Mutations in a minibinder against a B3/B4 domain protein

The target was a B3/B4 tRNA-binding domain-containing protein from Bacillaceae.

Target sequence: MIHIKADEQLFAQAGDVKFGIIHYEGMEAGNIPSMLVGRLQLYIEQLHTELQMKEWADYPGITAWRKIFKKTGADPSKYRPSAEALYRRIKKEPSAPTGNSSIALNNFFSLQYKIPLGIYDVKAIKGDVHIKIGSETDRYEGLNGRTNTLNRIIGTFDEEGVFGSPYVDSVRTSIQDDTKDALQVVYFHHDHSIEQAGKMLEAISKMFIQVHGGDSSIYLVSHENQKIDI

Starting binder: MKVVEILYSLFPDKLEKVLELFRKAYEKVKDIEDKEERYFQFFMYVVDRLEDIFDEEELEEVYDIIWKGYEEALEELENE

In silico complex, binder last:
């Protein structure tokens, strides 16, 4: 059993954010079905074309997490939210997300819903999870190939430290080819109601399970519901 | 303005390009009524295009300069 909580102080600084939690059990990584690969590539090509004719102001959801970084006191020029980073890469070149099937789908959901998502190997998480604003001593090796610091940025923490963020996820809890149990975090912002968040989580989990098998459990951490047990 | 003085001191050969970028950013955001949104969108427009002006080694310092100075820059442009 993993206890997951967010602090009252997090909501006081960041405002009406919510954290969708999906716990997958008994998953099997595999090849993404060829029809899905084709659909993902078509989606990315269409998005690339659209982005040539639009401004970032036309996508307020994509930059919303920069505003949240600013609210928590981080320099938003140094920390690009992961969903925005994906969009900007696609604007430059329309290549599909790479990685194993669970990572590829996680990135697709981030593109589709315009918000950060992280997915983590439950075996690598040590003890309970705390969603909080980091400090200058919260350093970790990120999937971006760098040592990162979550100073004044929201992240997910276990007893060993930072393992995830709407910025960059850690190497330490990254999905492996033999991962059977995963924790997925969906980073909602103020424009998402509880009802919308619930519907999005159901859609995400259903598609993920269709590809990987196993079972899922859905939870929401919010200002009104700061603690869950998975 | 202080942001211009700092940029002139550290990057005099790139100052004119940054000033043109400030003007372009202003033209994009000037009709946004909400002040917080206008200032945020100005900041984003500038930051997103700094890599067209500055080398990778310079960008971390320039990001900090812009973060600390963008409000002054936009305020000056609004008062012209």
């Amino acid at each position: 059993m993993i206890h997951i909580k967010a602090d009252e102080q997090l909501f006081a600084q960041a405002g009406d954010v919510k954290f969708g939690i999906i716990h997958y059990e008994g998953m099997e990584a595999g090849n993404i079905p060829s029809m899905l690969v084709g659909r993902l590539q078509l989606y990315i090509e269409q998005l690339h074309t659209e982005l040539q004719m639009k401004e970032w102001a036309d996508y307020p959801g994509i930059t919303a997490w920069r505003k949240i970084f600013k609210k928590t006191g981080a320099d938003p020029s140094k920390y690009r939210p992961s969903a925005e980073a994906l969009y900007r890469r696609i604007k430059k070149e329309p290549s599909a997300p790479t990685g194993n099937s669970s990572i590829a789908l996680n990135n697709f959901f981030s593109l589709q819903y315009k918000i950060p998502l992280g997915i983590y190997d439950v075996k690598a998480i040590k003890g309970d999870v705390h969603i909080k604003i980091g400090s200058e001593t919260d350093r970790y090796e990120g999937l971006n190939g760098r040592t990162n610091t979550l100073n004044r940025i929201i992240g997910t923490f276990d007893e060993e430290g930072v393992f995830g963020s709407p910025y960059v996820d850690s190497v330490r809890t990254s999905i492996q080819d033999d991962t059977k149990d995963a924790l997925q975090v969906v980073y909602f912002h103020h424009d998402h109601s509880i009802e919308q968040a619930g519907k999005m989580l159901e859609a995400i989990s259903k598609m993920f399970i269709q590809v990987h098998g196993g079972d899922s459990s859905i939870y929401l951490v919010s200002h009104e519901n700061q603690k869950i047990d998975i | 303005m202080k942001v211009v003085e700092i940029l002139y001191s550290l990057f005099p050969d790139k100052l004119e390009k940054v000033l043109e970028l400030f003007r372009k950013a202003y033209e994009k955001v000037k009709d946004i009524e909400d002040k917080e949104e206008r200032y945020f969108q100005f900041f984003m427009y500038v930051v997103d295009r700094l890599e067209d002006i500055f080398d990778e080694e310079e960008l971390e310092e320039v990001y900090d300069i812009i973060w600390k100075g963008y409000e002054e820059a936009l305020e000056e442009l609004e008062n012209e």

All structures and binding effects described here were computed rather than measured.

The first variant changed the binder's Glu56 to Leu, Glu60 to Lys and Tyr63 to Arg, all in helix 4. Tyr63 had rested against target Ser77, Glu60 had grazed target Lys78, and Glu56 had lacked a steady partner. The set was predicted to weaken binding, so the starting design remained the incumbent. No reliable pose emerged, perhaps because the added positive charges faced an already basic target loop.

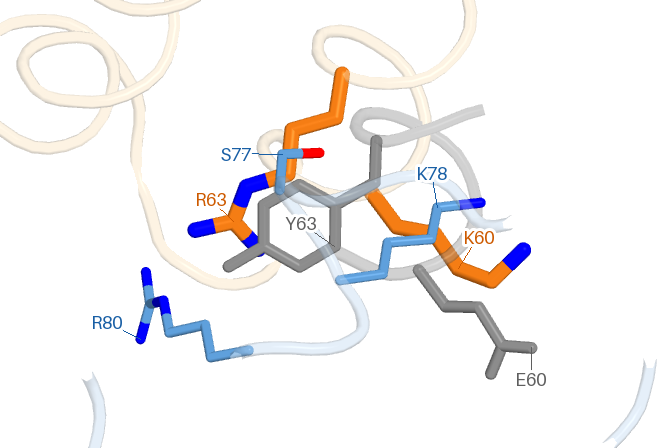
Binder Tyr63 to Arg and Glu60 to Lys, with old side chains gray, new ones orange, and target Ser77, Lys78 and Arg80 blue. The close-ups each come from a single predicted structure, whose polar contacts are dashed; the text counts only contacts that most of the models share.

Variant 2 combined Asp48 to Leu in helix 3 with Asp64 to Val in helix 4. Asp48 had formed salt bridges with target Arg66 and Arg88, close to Glu84, while Asp64 had sat near target Asp75. The prediction was diminished binding. The binder could not be placed with confidence; losing the bridges probably outweighed any relief of repulsion between acids.

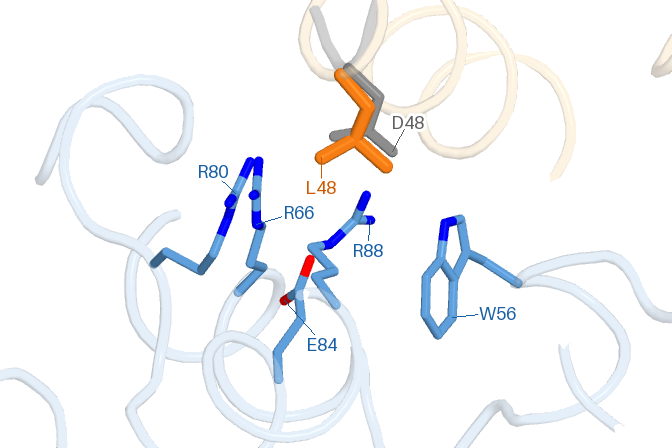
Asp48 to Leu, laid onto the earlier pose, near target Arg66, Glu84 and Arg88.

Variant 3 changed Met44 to Phe in helix 3 and Glu60 to Asp. Met44 had leaned on target Arg66, and Glu60 had brushed target Lys78. The pair was predicted to strengthen binding greatly and became the incumbent. Phe44 met the target's Arg66 and Pro76, while Asp60 held no steady contact. Binder Trp67 also reached target Ala74, and binder Asp64 no longer crowded target Asp75. The rigid ring plausibly seated the binder better, though neither mutation was tried alone.

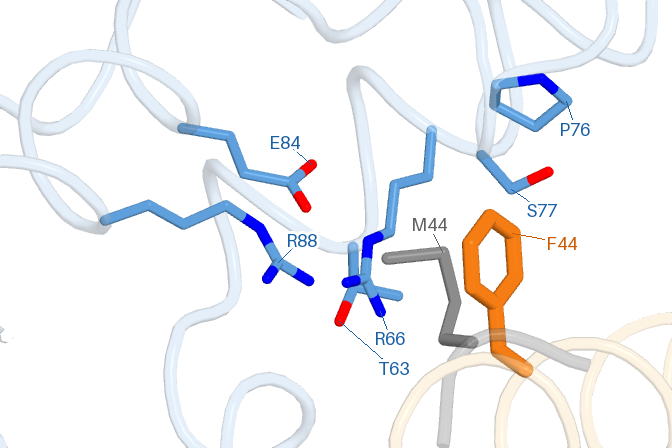
Met44 to Phe, with target Thr63, Arg66 and Pro76.

Next came Glu37 to Tyr and Phe40 to Leu in helix 3. Glu37 had formed a salt bridge with target Lys67, and Phe40 had lain across the target helix at Thr63, Arg66, Lys67 and Lys70. Predicted binding weakened sharply. No dependable complex formed, possibly because a charge pair and a broad aromatic surface disappeared together.

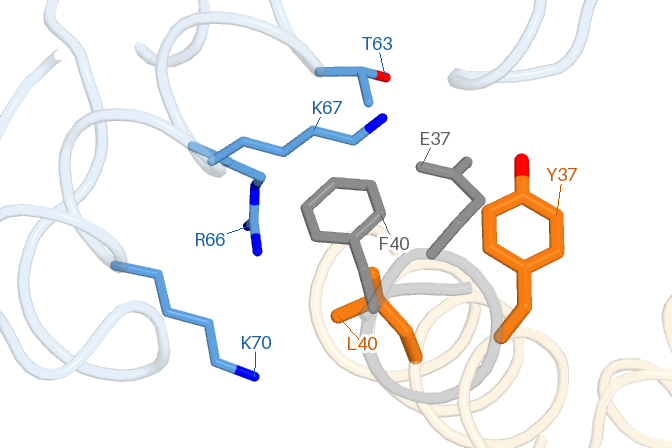
Phe40 to Leu and Glu37 to Tyr, beside target Thr63, Arg66, Lys67 and Lys70.

Variant 5 paired Phe40 to Tyr, on that same patch, with Trp67 to Lys in helix 4. Trp67 had covered the target's Lys70, Ala74, Asp75 and Pro76. This was predicted to diminish binding greatly. The pose was uncertain, but lysine seemed a poor substitute for a wide indole ring, especially beside a target lysine.

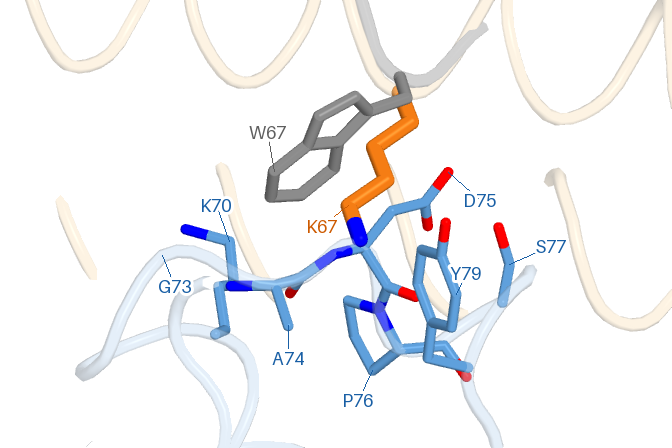
Trp67 to Lys, overlaid on the earlier pose, with target Lys70, Ala74, Asp75 and Pro76.

Phe40 to Tyr was then tried with Arg49 to Gln, at a helix 3 position that had formed a salt bridge with target Glu55. Binding was predicted to weaken. Tyr40 hydrogen-bonded to the backbone of target Thr63 but packed only against target Lys67. Gln49 found no partner, and binder Phe43 left target Ser77. The new bond apparently did not repay these losses.

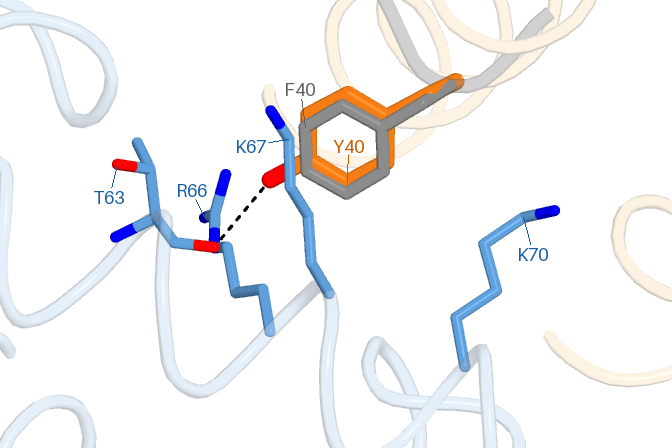
Phe40 to Tyr, among target Thr63, Arg66, Lys67 and Lys70.

Variant 7 changed Glu36 to Trp and Phe44 to Gln in helix 3. Glu36 had only skimmed target Lys71, whereas Phe44 had pressed against target Arg66 and Pro76. Modelled binding was much diminished. No trustworthy pose remained, suggesting that a polar amide could not replace the ring, although the bulky Trp36 may have contributed.

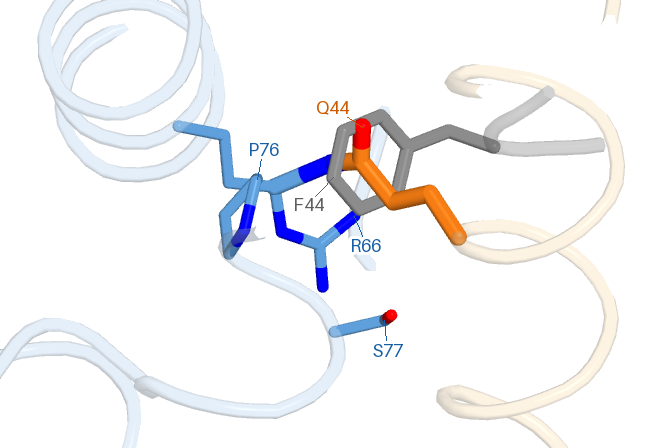
Phe44 to Gln, with target Arg66, Pro76 and Ser77.

Variant 8 carried Leu15 to Asp in helix 2, Phe44 to Glu, and Lys68 to Glu in helix 4. Only Phe44 had steadily touched the target. The combination was predicted to weaken binding severely, and its placement was unresolved. Even beside target Arg66, binder position 44 seemed to need nonpolar surface more than opposite charge. Asp15 may also have disturbed the fold.

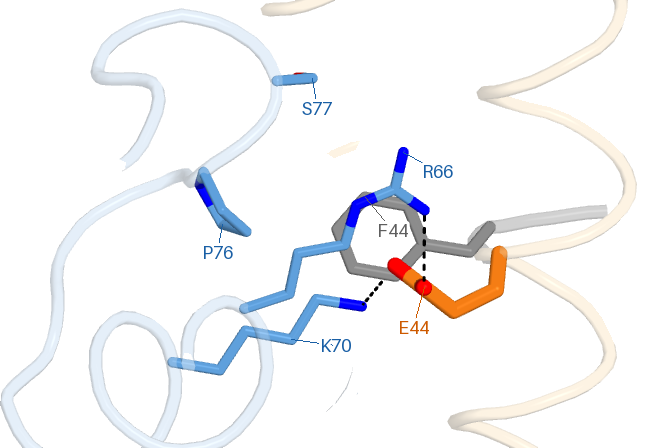
Phe44 to Glu, near target Arg66, Lys70 and Pro76.

Variant 9 introduced Phe43 to Leu and Val47 to Ser in helix 3, plus Asp64 to Ser. Phe43 had contacted target Pro76 and Ser77, Val47 had shared Ser77, and Asp64 had no steady partner. These mutations were predicted to boost binding and were carried forward. Leu43 lay against target Lys70, Ser47 only grazed target Ser77, and Ser64 hydrogen-bonded to target Lys78. The new bond and reduced bulk against the loop could both have helped.

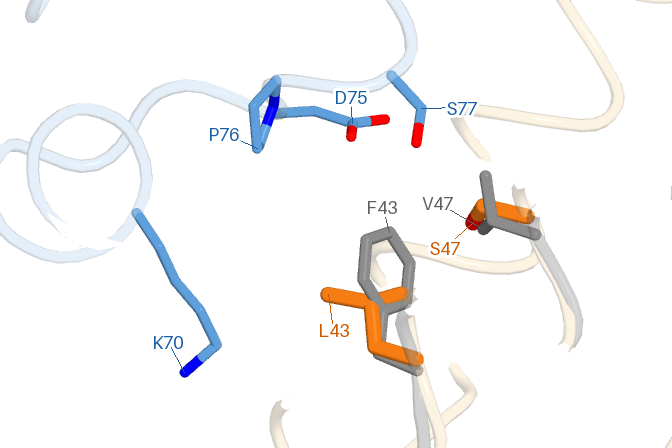
Phe43 to Leu and Val47 to Ser, with target Lys70, Pro76 and Ser77.

In helix 4, variant 10 changed Lys68 to Glu, Tyr70 to Gln and Glu71 to Lys. Only Tyr70 had engaged the target, through a hydrogen bond to its Lys70. The result was weaker predicted binding. None of the replacements made steady contact, so the shorter glutamine probably fell short of the tyrosine's partner.

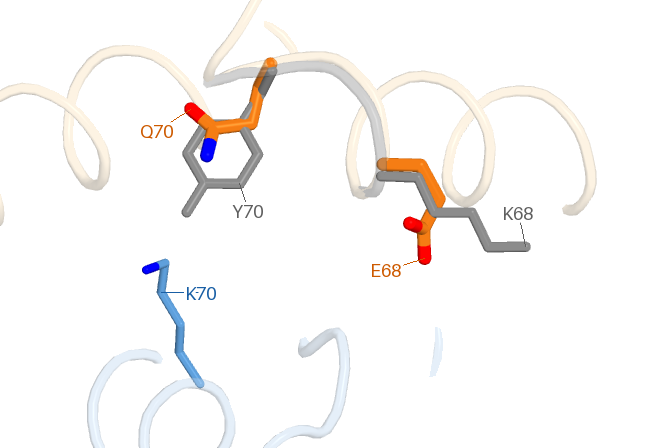
Tyr70 to Gln and Lys68 to Glu, shown with target Lys70.

Variant 11 made Phe44 to Met, Ser47 to Thr and Ser64 to Asp. The old residues had, respectively, covered target Arg66 and Pro76, brushed target Ser77 and bonded to target Lys78. Binding was predicted to diminish. Met44 kept the same partners, Thr47 settled against target Ser77, and binder Phe40 regained target Lys70, but Asp64 merely skimmed target Asp75. The lost hydrogen bond or the lost ring may have mattered more than the added packing.

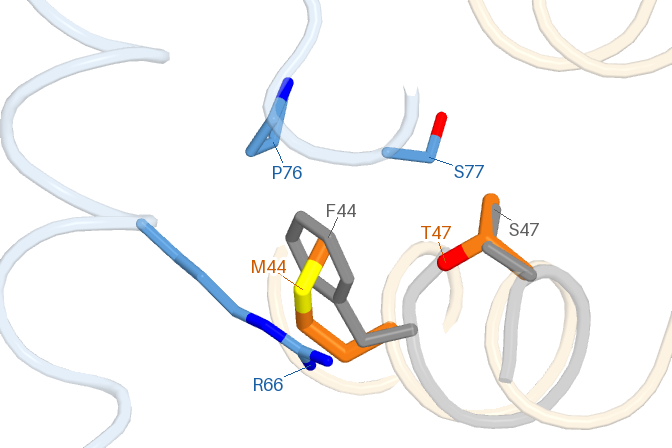
Phe44 to Met and Ser47 to Thr, beside target Arg66, Pro76 and Ser77.

Glu37 to Trp and Ser47 to Asn followed. Glu37 had paired with target Lys67, and Ser47 had lightly touched target Ser77. They were predicted to weaken binding greatly, leaving no credible pose. As with tyrosine earlier, an aromatic at binder position 37 appeared unable to replace the salt bridge, though Asn47 might also have crowded the loop.

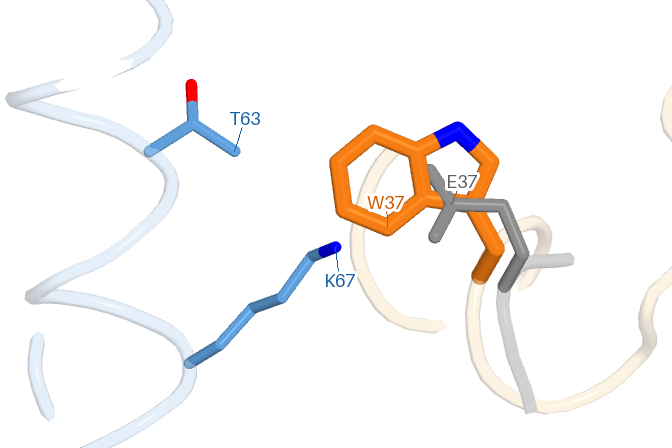
Glu37 to Trp, with target Thr63 and Lys67.

Variant 13 changed Leu43 to Phe, Asp48 to Tyr and Asp60 to Ser. Leu43 had contacted target Lys70, and Asp60 by now lay against target Lys78. Asp48 had touched target Trp56 while bridging Arg66 and Arg88. Predicted binding diminished steeply, and the pose was unreliable. Since earlier incumbents had accommodated Phe43, removal of the acid between the arginines was the likelier cause.

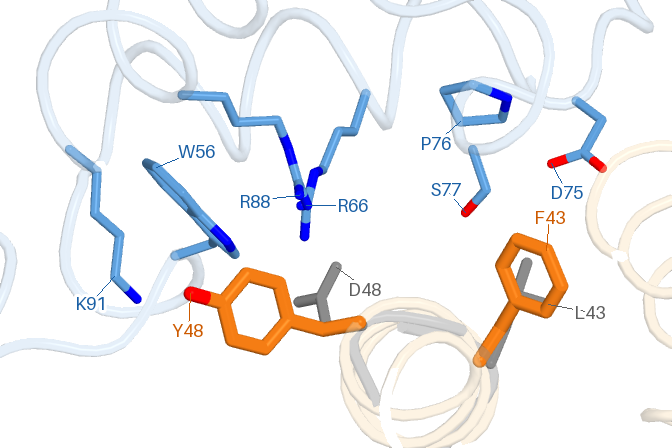
Asp48 to Tyr and Leu43 to Phe, laid onto the earlier pose, with target Trp56, Arg66, Pro76 and Arg88.

Variant 14 combined Phe40 to Met, Arg49 to Ala and Tyr63 to Ala. Phe40 had covered target Thr63, Arg66 and Lys67, and Arg49 had paired with target Glu55. Tyr63 had lain along target Ser77 and Lys78 and hydrogen-bonded to Arg80. Binding was predicted to be far weaker. No convincing arrangement emerged, probably because several anchors were removed at once.

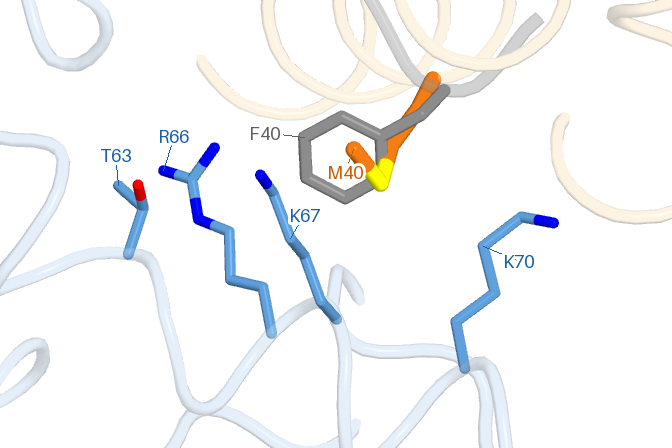
Phe40 to Met, near target Thr63, Arg66, Lys67 and Lys70.

Variant 15 changed Leu15 to Ile in helix 2 and Tyr39 to Glu in helix 3, neither previously in steady contact with the target. It was predicted to strengthen binding and became the incumbent. The new residues also lacked steady target partners, so contacts did not explain the gain.

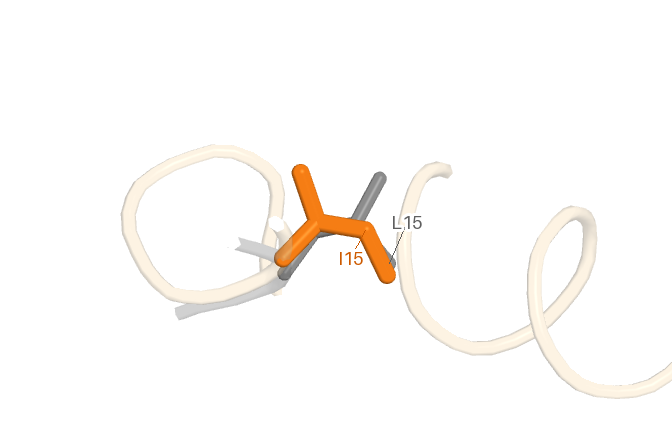
Leu15 to Ile, with no target residue near enough to draw.

Variant 16 made Glu56 to Met and Ser64 to Ala. In the incumbent, Glu56 had formed a salt bridge with target Lys92, and Ser64 a hydrogen bond with target Lys78. The pair was predicted to diminish binding greatly. Neither nonpolar replacement held a contact, suggesting that one or both polar links mattered.

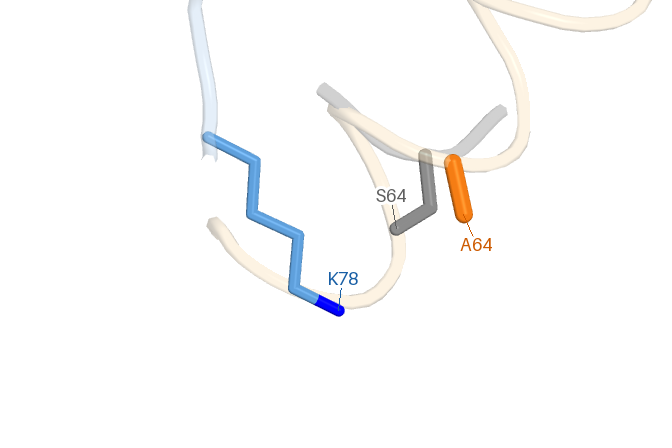
Ser64 to Ala, beside target Lys78.

The best design was variant 15, predicted to bind far more strongly than the start. It carried Leu15 to Ile, Tyr39 to Glu, Phe43 to Leu, Met44 to Phe, Val47 to Ser, Glu60 to Asp and Asp64 to Ser.

Final binder: MKVVEILYSLFPDKIEKVLELFRKAYEKVKDIEDKEEREFQFLFYVSDRLEDIFDEEELDEVYSIIWKGYEEALEELENE

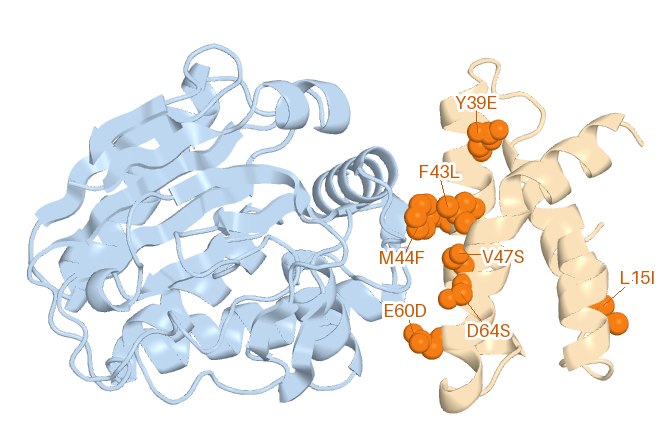
The final complex, with the target pale blue, the binder pale orange and the changed side chains as orange spheres.

Against this largely basic site, the predictions favored aromatic packing accompanied by well-placed acids. On binder helix 3, that meant Phe40 against the target helix, Phe44 on target Arg66 and Pro76, and Leu43 on target Lys70, with a small serine at position 47. Salt bridges joined Glu37 to target Lys67, Asp48 to target Arg66 and Arg88, and Arg49 to target Glu55. On helix 4, the predictions favored Trp67 over the target loop, Glu56 near target Lys92, and hydroxyls at Tyr63, Ser64 and Tyr70 for the target's Arg80, Lys78 and Lys70, respectively. They disfavored removing the paired acids, replacing Phe40 or Trp67, making position 44 polar, and adding positive charge opposite the loop. Because mutations always came in groups, each single-position preference remained an inference.